A nanobody against the UPF0235 protein A3F75_12855

The target, UPF0235 protein A3F75_12855 from Betaproteobacteria: MLSWYQTGGDGVTIHVHAQPGARRTEVIGLHGDCVKLRLASPPVDGKANACLIEFLARRLGVKRSQVTITRGTGSRRKTVFVAVARLQPAVLLEQEDEQA

The starting nanobody: QVQLVESGGGLVQAGGSLRLSCAASGRTFNILLSGWFRQAPGKEREFVAVVETSGGSTDYAHSVKGRFTISRDNAKNTVYLQMNSLKPEDTAVYYCAVLKEVYSDEDGLYWGQGTQVTVSS

Predicted complex (target, then binder):
Amino acid sequence: MLSWYQTGGDGVTIHVHAQPGARRTEVIGLHGDCVKLRLASPPVDGKANACLIEFLARRLGVKRSQVTITRGTGSRRKTVFVAVARLQPAVLLEQEDEQA
Amino acid sequence: QVQLVESGGGLVQAGGSLRLSCAASGRTFNILLSGWFRQAPGKEREFVAVVETSGGSTDYAHSVKGRFTISRDNAKNTVYLQMNSLKPEDTAVYYCAVLKEVYSDEDGLYWGQGTQVTVSS
């Protein structure tokens, strides 16, 4: 398992460093034991958190209700639980925009 | 900052093997994660395998687990993908990617230009 996520029997825990105020939501690197993302949202906690949940749900192919920020709702460093077993979080590194 | 050059692609019959290489150059000192992704015609780019620079921890897409092995030579800044038991559905352009440690608002994800793998039935 990689440093920025841990797999359990009922889901996966992902460590995220989130930076709001970007033009696009995208993975940009690693920051400590976190995957680091820009978020295309205002730097307002409720909007940034909603943006993150939406991004993770879409990229991981899961429902928004299966994605929970369990720690750090008011912090750039967030712990996210995804209630889907056998999830492969490395799919977050895939690029979304192809040639279209 | 980082330039990635893939090599080792080609045409191979089903059941065969290929070894892909990805050489990184430039400002490579903070590469923490290296990986392979692939894109078949008309499809989105999909995850294949990743390896951490420190400790060598790996993860694989379910469709390639047991058939593909990712590894990294840290001294050469080169990541490899050994592909065994190849199937026609493995046909794609294979892209190397690296993820650097990033402390500020800067780009730390870099991609190669890709190498074609074609698996004939």

Residues are numbered sequentially along each chain, not by an antibody scheme. All structures and binding outcomes here come from computation, and none has been measured.

The site comprises the target's strand from Glu26 to His31, nearby Lys36 and Arg38, its amino terminus, and the helix and loop from Ala90 to Gln95. The binder's third hypervariable loop, CDR3, lies along the strand. CDR1 and CDR2 meet target Leu2, while the framework's Phe37 and Phe47 rest against the helix. Each mutant is made from the best design so far, the incumbent.

1. The first mutant changes glutamate 101 to aspartate in CDR3, where the glutamate only grazes target Leu30 and Gly32. The substitution lowers predicted affinity, and the starting design stays. Asp101 gains a hydrogen bond to the backbone of target Gly32, but binder Tyr103 loses its backbone bond to target Lys36. The shorter side chain may make its bond at a cost to the surrounding loop.

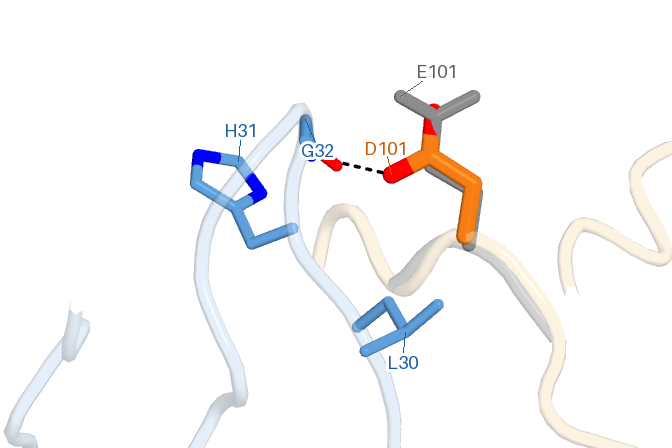
Glutamate 101 to aspartate, with the old side chain gray, the new one orange, and target Leu30, His31 and Gly32 blue. These views use one predicted model apiece and draw its polar contacts as dashes; the discussion ignores those that don't recur across predictions.

2. Leucine 109 to lysine replaces a CDR3 residue in faint contact with target Val27, Ile28 and Leu93. Predicted binding improves, and this mutant becomes the incumbent. Lys109 pairs its backbone with target Ile28, hydrogen-bonds to the backbone of target Leu93 and Glu94, and forms a salt bridge with target Glu96. A long, positive side chain probably suits this acidic neighborhood better than a loosely seated leucine.

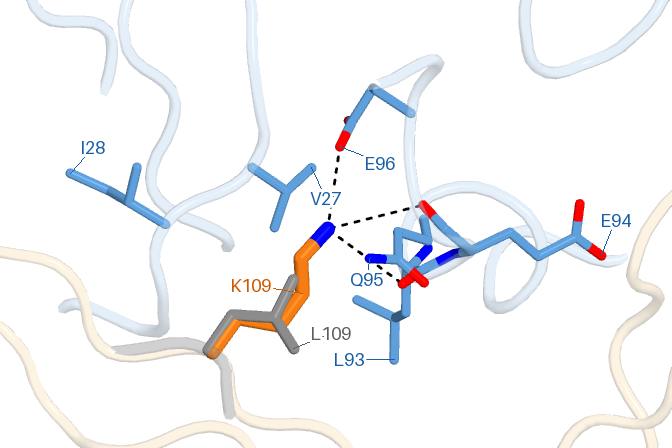
Leucine 109 to lysine, with target Val27, Ile28 and Leu93 through Glu96.

3. Three substitutions come together: aspartate 59 to leucine in CDR2, and valine 102 to threonine and glutamate 106 to aspartate in CDR3. Asp59 hydrogen-bonds to target Tyr5, and Glu106 brushes target Ile28 and Arg38. Val102 lies against target Ile28 and Lys36, its backbone bonding to target Leu30, His31 and Lys36. In modelled binding the mutant falls far below the incumbent and is dropped. No reliable arrangement of the complex emerges. Removing a hydrogen-bonding group or making a packed side chain polar could be responsible, but the effects cannot be separated.

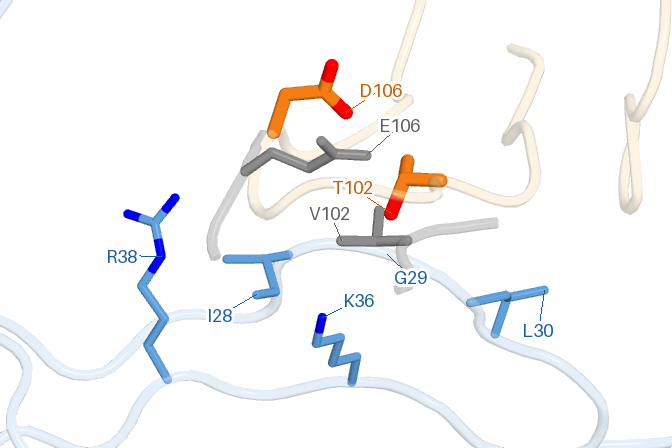
Valine 102 to threonine and glutamate 106 to aspartate, with target Ile28, Leu30, Lys36 and Arg38.

4. Leucine 99 to phenylalanine alters a CDR3 residue seated against target Gly29, Leu30 and Leu93. Built into the incumbent, it tightens predicted binding and is carried forward. Phe99 contacts both target leucines, and its ring plausibly fills the space between strand and helix more fully. Elsewhere, binder Thr58 gains a backbone bond with target Met1, while binder Asp105 and Asp107 lose their salt bridges to target Arg38.

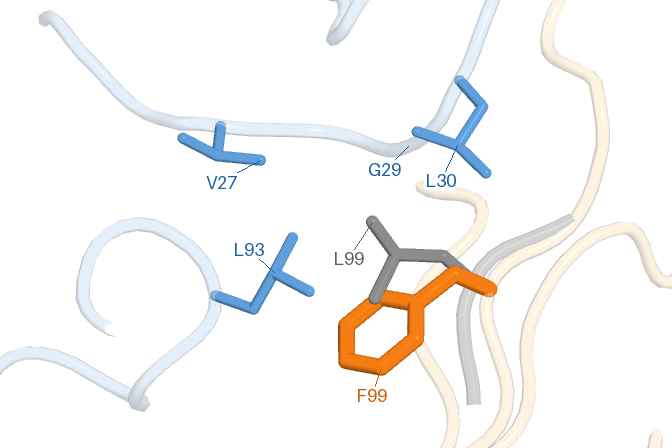
Leucine 99 to phenylalanine, with target Val27, Gly29, Leu30 and Leu93.

5. Aspartate 107 to glycine removes a CDR3 carboxylate lying near the like charge of target Glu26. Computed affinity falls, and the aspartate stays. Gly107 only skims target Ile28. The contacts do not explain the loss, though added loop flexibility may outweigh any relief from repulsion.

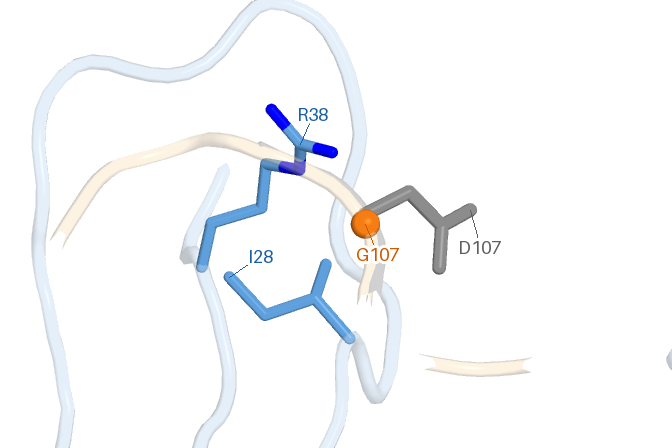
Aspartate 107 to glycine, with target Ile28 and Arg38.

6. Leucine 32 to lysine changes a CDR1 residue resting on target Leu30. Predicted binding holds about steady, and the incumbent remains. Lys32 keeps that contact, presumably through the hydrocarbon part of its side chain, although binder Phe99 and Lys109 lose their packing against target Leu30 and Ile28, respectively.

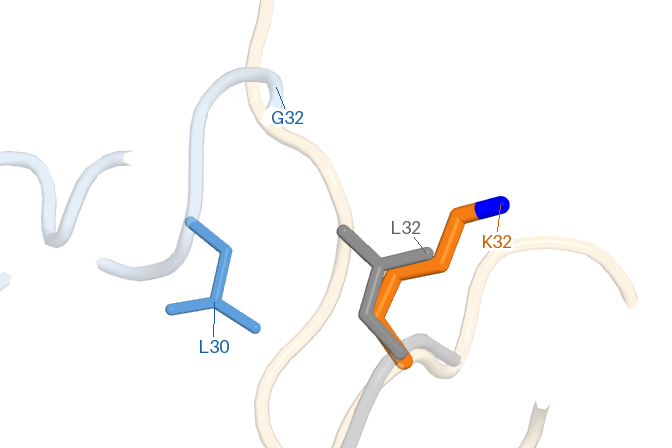
Leucine 32 to lysine, with target Leu30 and Gly32.

7. This CDR3 mutant combines glutamate 101 to asparagine, valine 102 to glycine and glutamate 106 to serine. In the incumbent, Glu101 touches target His31 and bonds to the backbone of target Gly32, Val102 sits against target Ile28 and Lys36, and Glu106 grazes that isoleucine. The mutant underperforms the incumbent in predicted binding and is set aside. Asn101 keeps the bond to target Gly32, Ser106 makes no lasting contact, and Gly102 lacks the valine's packing. Binder Lys100 also loses its backbone pairing with target Leu30. Loss of the valine is a plausible cause, though it is not tested alone.

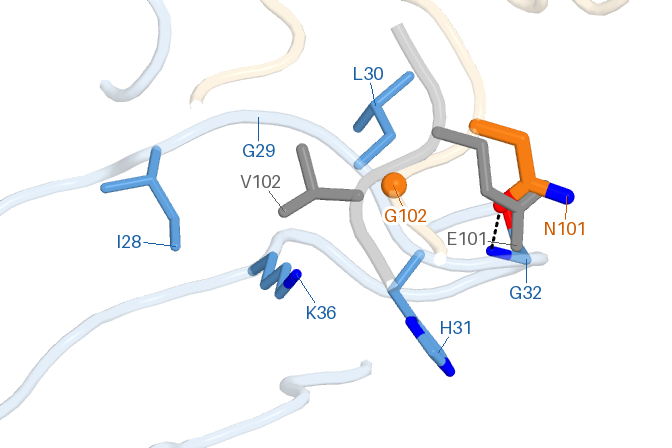
Valine 102 to glycine and glutamate 101 to asparagine, with target Ile28 through Gly32 and Lys36.

8. Phenylalanine 99 to lysine, tyrosine 103 to serine and aspartate 105 to asparagine all fall in CDR3. Phe99 lies against target Leu30 and Leu93, while the other two bond through their backbones to target Lys36 and Arg38, respectively. Introduced together, they greatly loosen predicted binding and are discarded. The binder can no longer be placed with confidence. Burying a charge between leucines would be costly, but the other substitutions may contribute.

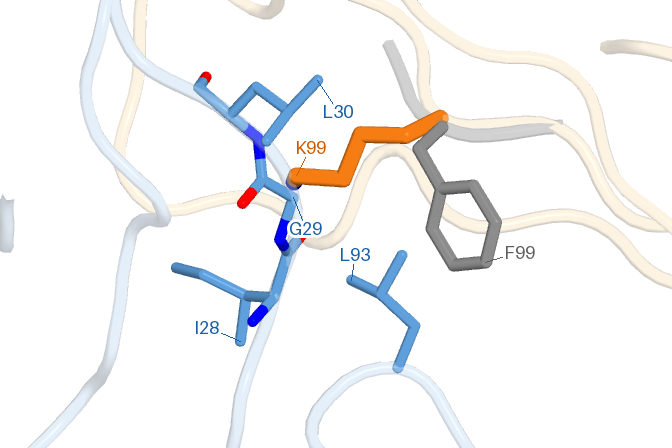
Phenylalanine 99 to lysine, laid onto the earlier design's pose, with target Ile28, Gly29, Leu30 and Leu93.

9. Aspartate 107 to proline again replaces the CDR3 charge near target Glu26. Predicted affinity is essentially unchanged, and the incumbent stands. Pro107 makes only glancing contact with target Ile28, as glycine does. Since both remove the charge and only glycine fares worse, backbone restraint may matter here.

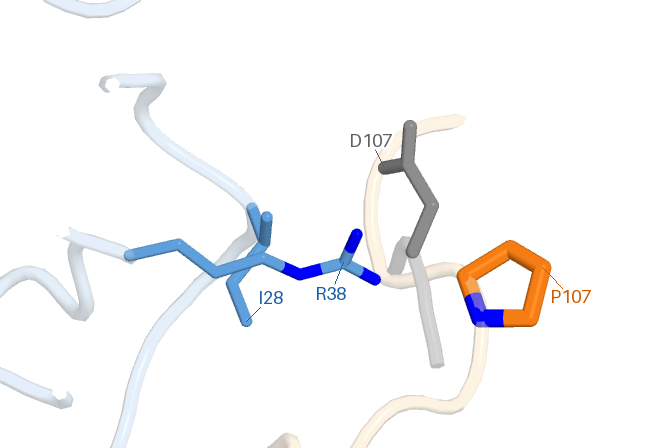
Aspartate 107 to proline, with target Ile28 and Arg38.

10. Leucine 33 to tyrosine changes a CDR1 residue in contact with target Leu2 and Leu30. Modelled binding deteriorates sharply, and the substitution is rejected. There is no dependable complex from which to read new contacts. The likely explanation is that a large ring with a polar hydroxyl fits poorly between the two target leucines.

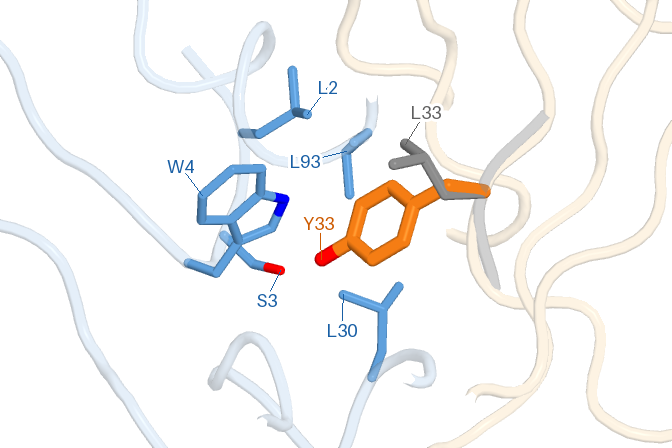
Leucine 33 to tyrosine, laid onto the earlier design's pose, with target Leu2, Trp4, Leu30 and Leu93.

11. Glutamate 101 to asparagine now appears alone, at the CDR3 position touching target His31 and Gly32. Its predicted binding parallels that of the incumbent, which stays. Asn101 gives up the histidine contact but keeps the bond to the glycine's backbone, so a negative charge seems unnecessary. The loss in mutant 7 therefore probably involves its other substitutions. Aspartate is as short as asparagine, so length alone is also unlikely to explain mutant 1.

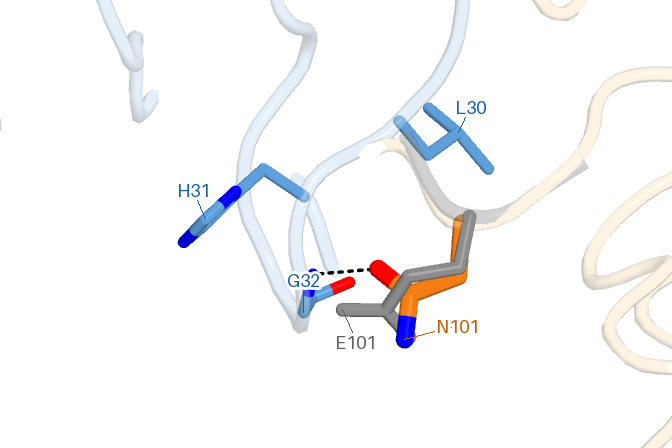
Glutamate 101 to asparagine, with target Leu30, His31 and Gly32.

12. Leucine 32 to serine shortens the CDR1 side chain beside target Leu30. Placed in the incumbent, it roughly preserves computed binding and is not adopted. Ser32 still touches that leucine. With both lysine and serine tolerated, the position appears to ask little of its side chain.

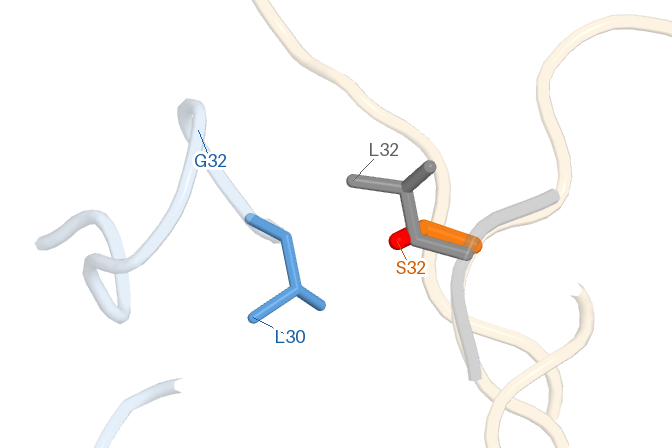
Leucine 32 to serine, with target Leu30 and Gly32.

13. Leucine 32 to lysine and leucine 33 to valine in CDR1 join serine 104 to glycine in CDR3. Both leucines touch target Leu30, Leu33 also meets target Leu2, and the serine's backbone bonds to target Lys36. The combination raises predicted affinity, and all three pass into the incumbent. The new residues keep those contacts, and framework Trp111 adds one with target Glu94. Lys32 is neutral alone, so the gain may come from a better fit of the smaller valine or a turn eased by glycine; the contacts do not distinguish these.

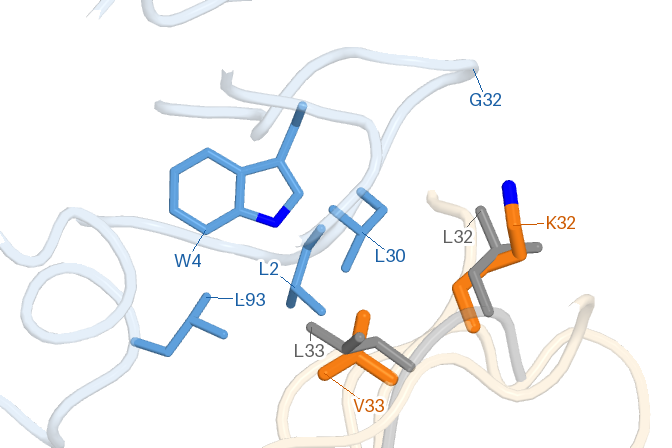
Leucine 33 to valine and leucine 32 to lysine, with target Leu2, Trp4, Leu30, Gly32 and Leu93.

14. Threonine 58 to alanine in CDR2 accompanies phenylalanine 99 to leucine and glycine 104 to phenylalanine in CDR3. Thr58 pairs its backbone with target Met1, Phe99 rests on target Leu93, and the Gly104 backbone bonds to target Lys36. Predicted binding declines steeply, and the incumbent is retained. Ala58 loses the pairing, Leu99 touches target Gly29, Leu30 and Leu93, and Phe104 keeps its bond. Framework Arg45 and Phe47 lose hydrogen bonds to target Gln95 and Glu94, suggesting a shifted seating that cannot be assigned to one substitution. The salt bridges to target Arg38 return but apparently do not compensate.

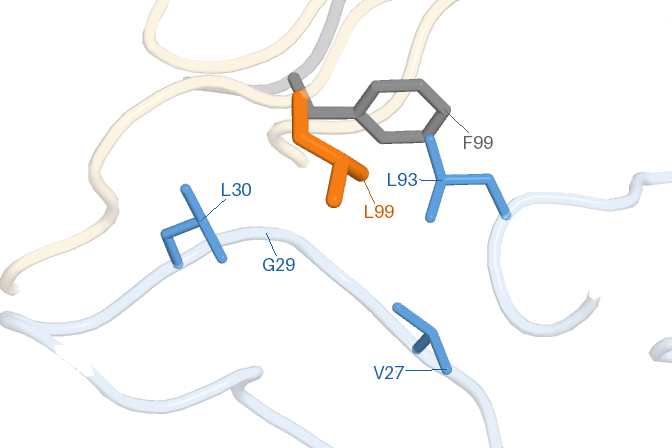
Phenylalanine 99 to leucine, with target Val27, Gly29, Leu30 and Leu93.

15. This CDR3 mutant carries phenylalanine 99 to asparagine, tyrosine 103 to isoleucine and glycine 104 to serine. The phenylalanine contacts target Leu93, and the other two make backbone bonds to target Lys36. Its modelled binding trails the incumbent's, and it is not kept. Asn99 reaches target Leu30 and Leu93, but both bonds to the lysine disappear, as does that from binder Tyr60 to target Gln88. A polar amide among leucines and a loosened loop may each contribute.

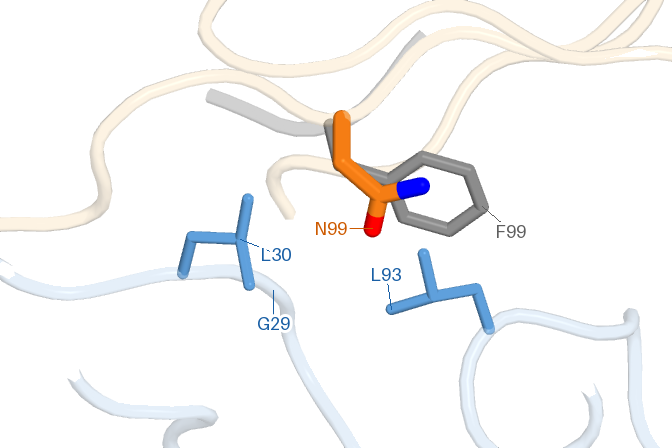
Phenylalanine 99 to asparagine, with target Gly29, Leu30 and Leu93.

16. Glutamate 52 to arginine reverses a charge in CDR2. The glutamate lies against target Leu2 and Ser3, hydrogen-bonding to both the backbone and side chain of the serine. Engineered into the incumbent, the substitution greatly weakens predicted binding and is dropped. Arg52 scarcely reaches either residue and makes neither bond. The serine probably needs a hydrogen-bond acceptor, a role arginine's side chain cannot fill.

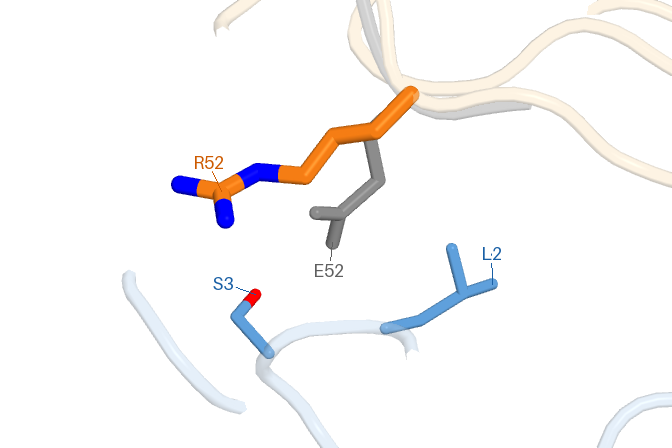
Glutamate 52 to arginine, with target Leu2 and Ser3.

17. Serine 57 to glutamate adds a charge at a CDR2 position that lightly brushes target Met1 and Leu2. Expected affinity stays about the same, and the serine is kept. Glu57 is equally detached, which suggests that this side chain faces mostly solvent.

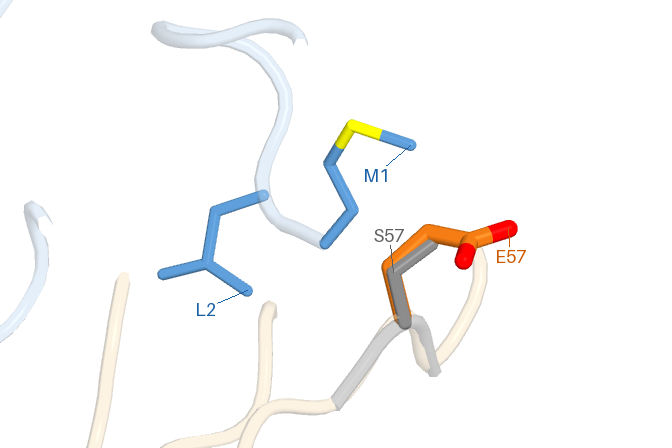
Serine 57 to glutamate, with target Met1 and Leu2.

The best design overall is mutant 13: QVQLVESGGGLVQAGGSLRLSCAASGRTFNIKVSGWFRQAPGKEREFVAVVETSGGSTDYAHSVKGRFTISRDNAKNTVYLQMNSLKPEDTAVYYCAVFKEVYGDEDGKYWGQGTQVTVSS

It carries leucine 32 to lysine, leucine 33 to valine, leucine 99 to phenylalanine, serine 104 to glycine and leucine 109 to lysine. It is predicted to bind far better than the starting nanobody, with a confidently modelled interface. In this complex, binder Lys109 forms its salt bridge with target Glu26 and lies along target Val27 and Ile28, so its acidic partner differs between models.

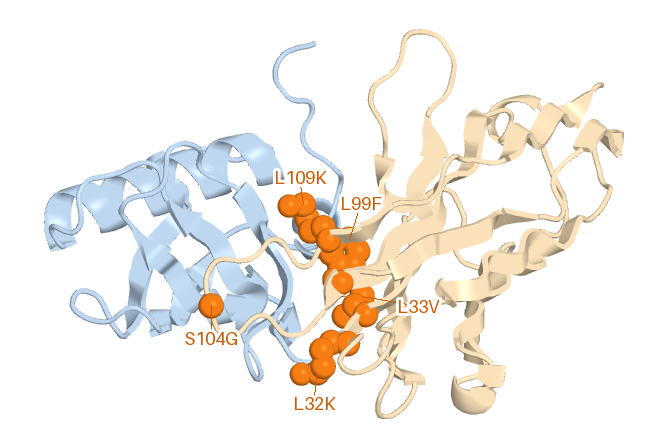
The final complex, with the target pale blue, the binder pale orange and side chains that differ from the start as orange spheres.

The predictions favor a binder that covers target Leu2, Leu30 and Leu93 with nonpolar side chains of suitable size: phenylalanine at 99 and a compact aliphatic residue at 33. They favor a CDR3 whose backbone bonds to target Ile28, Leu30 and Lys36, with valine at 102 and lysine at 109, and an acceptor such as glutamate at 52 facing target Ser3. Binder Phe37, Arg45, Phe47 and Trp111 cover the target's helix and following loop, although none is varied here. Binder positions 32 and 57 tolerate the changes tried, and salt bridges to target Arg38 appear dispensable.

The predictions disfavor tyrosine at binder position 33, arginine at 52, aspartate at 101 and glycine at 107. They also argue against polar residues at 99 and against replacing Val102, though that evidence comes only from combined substitutions.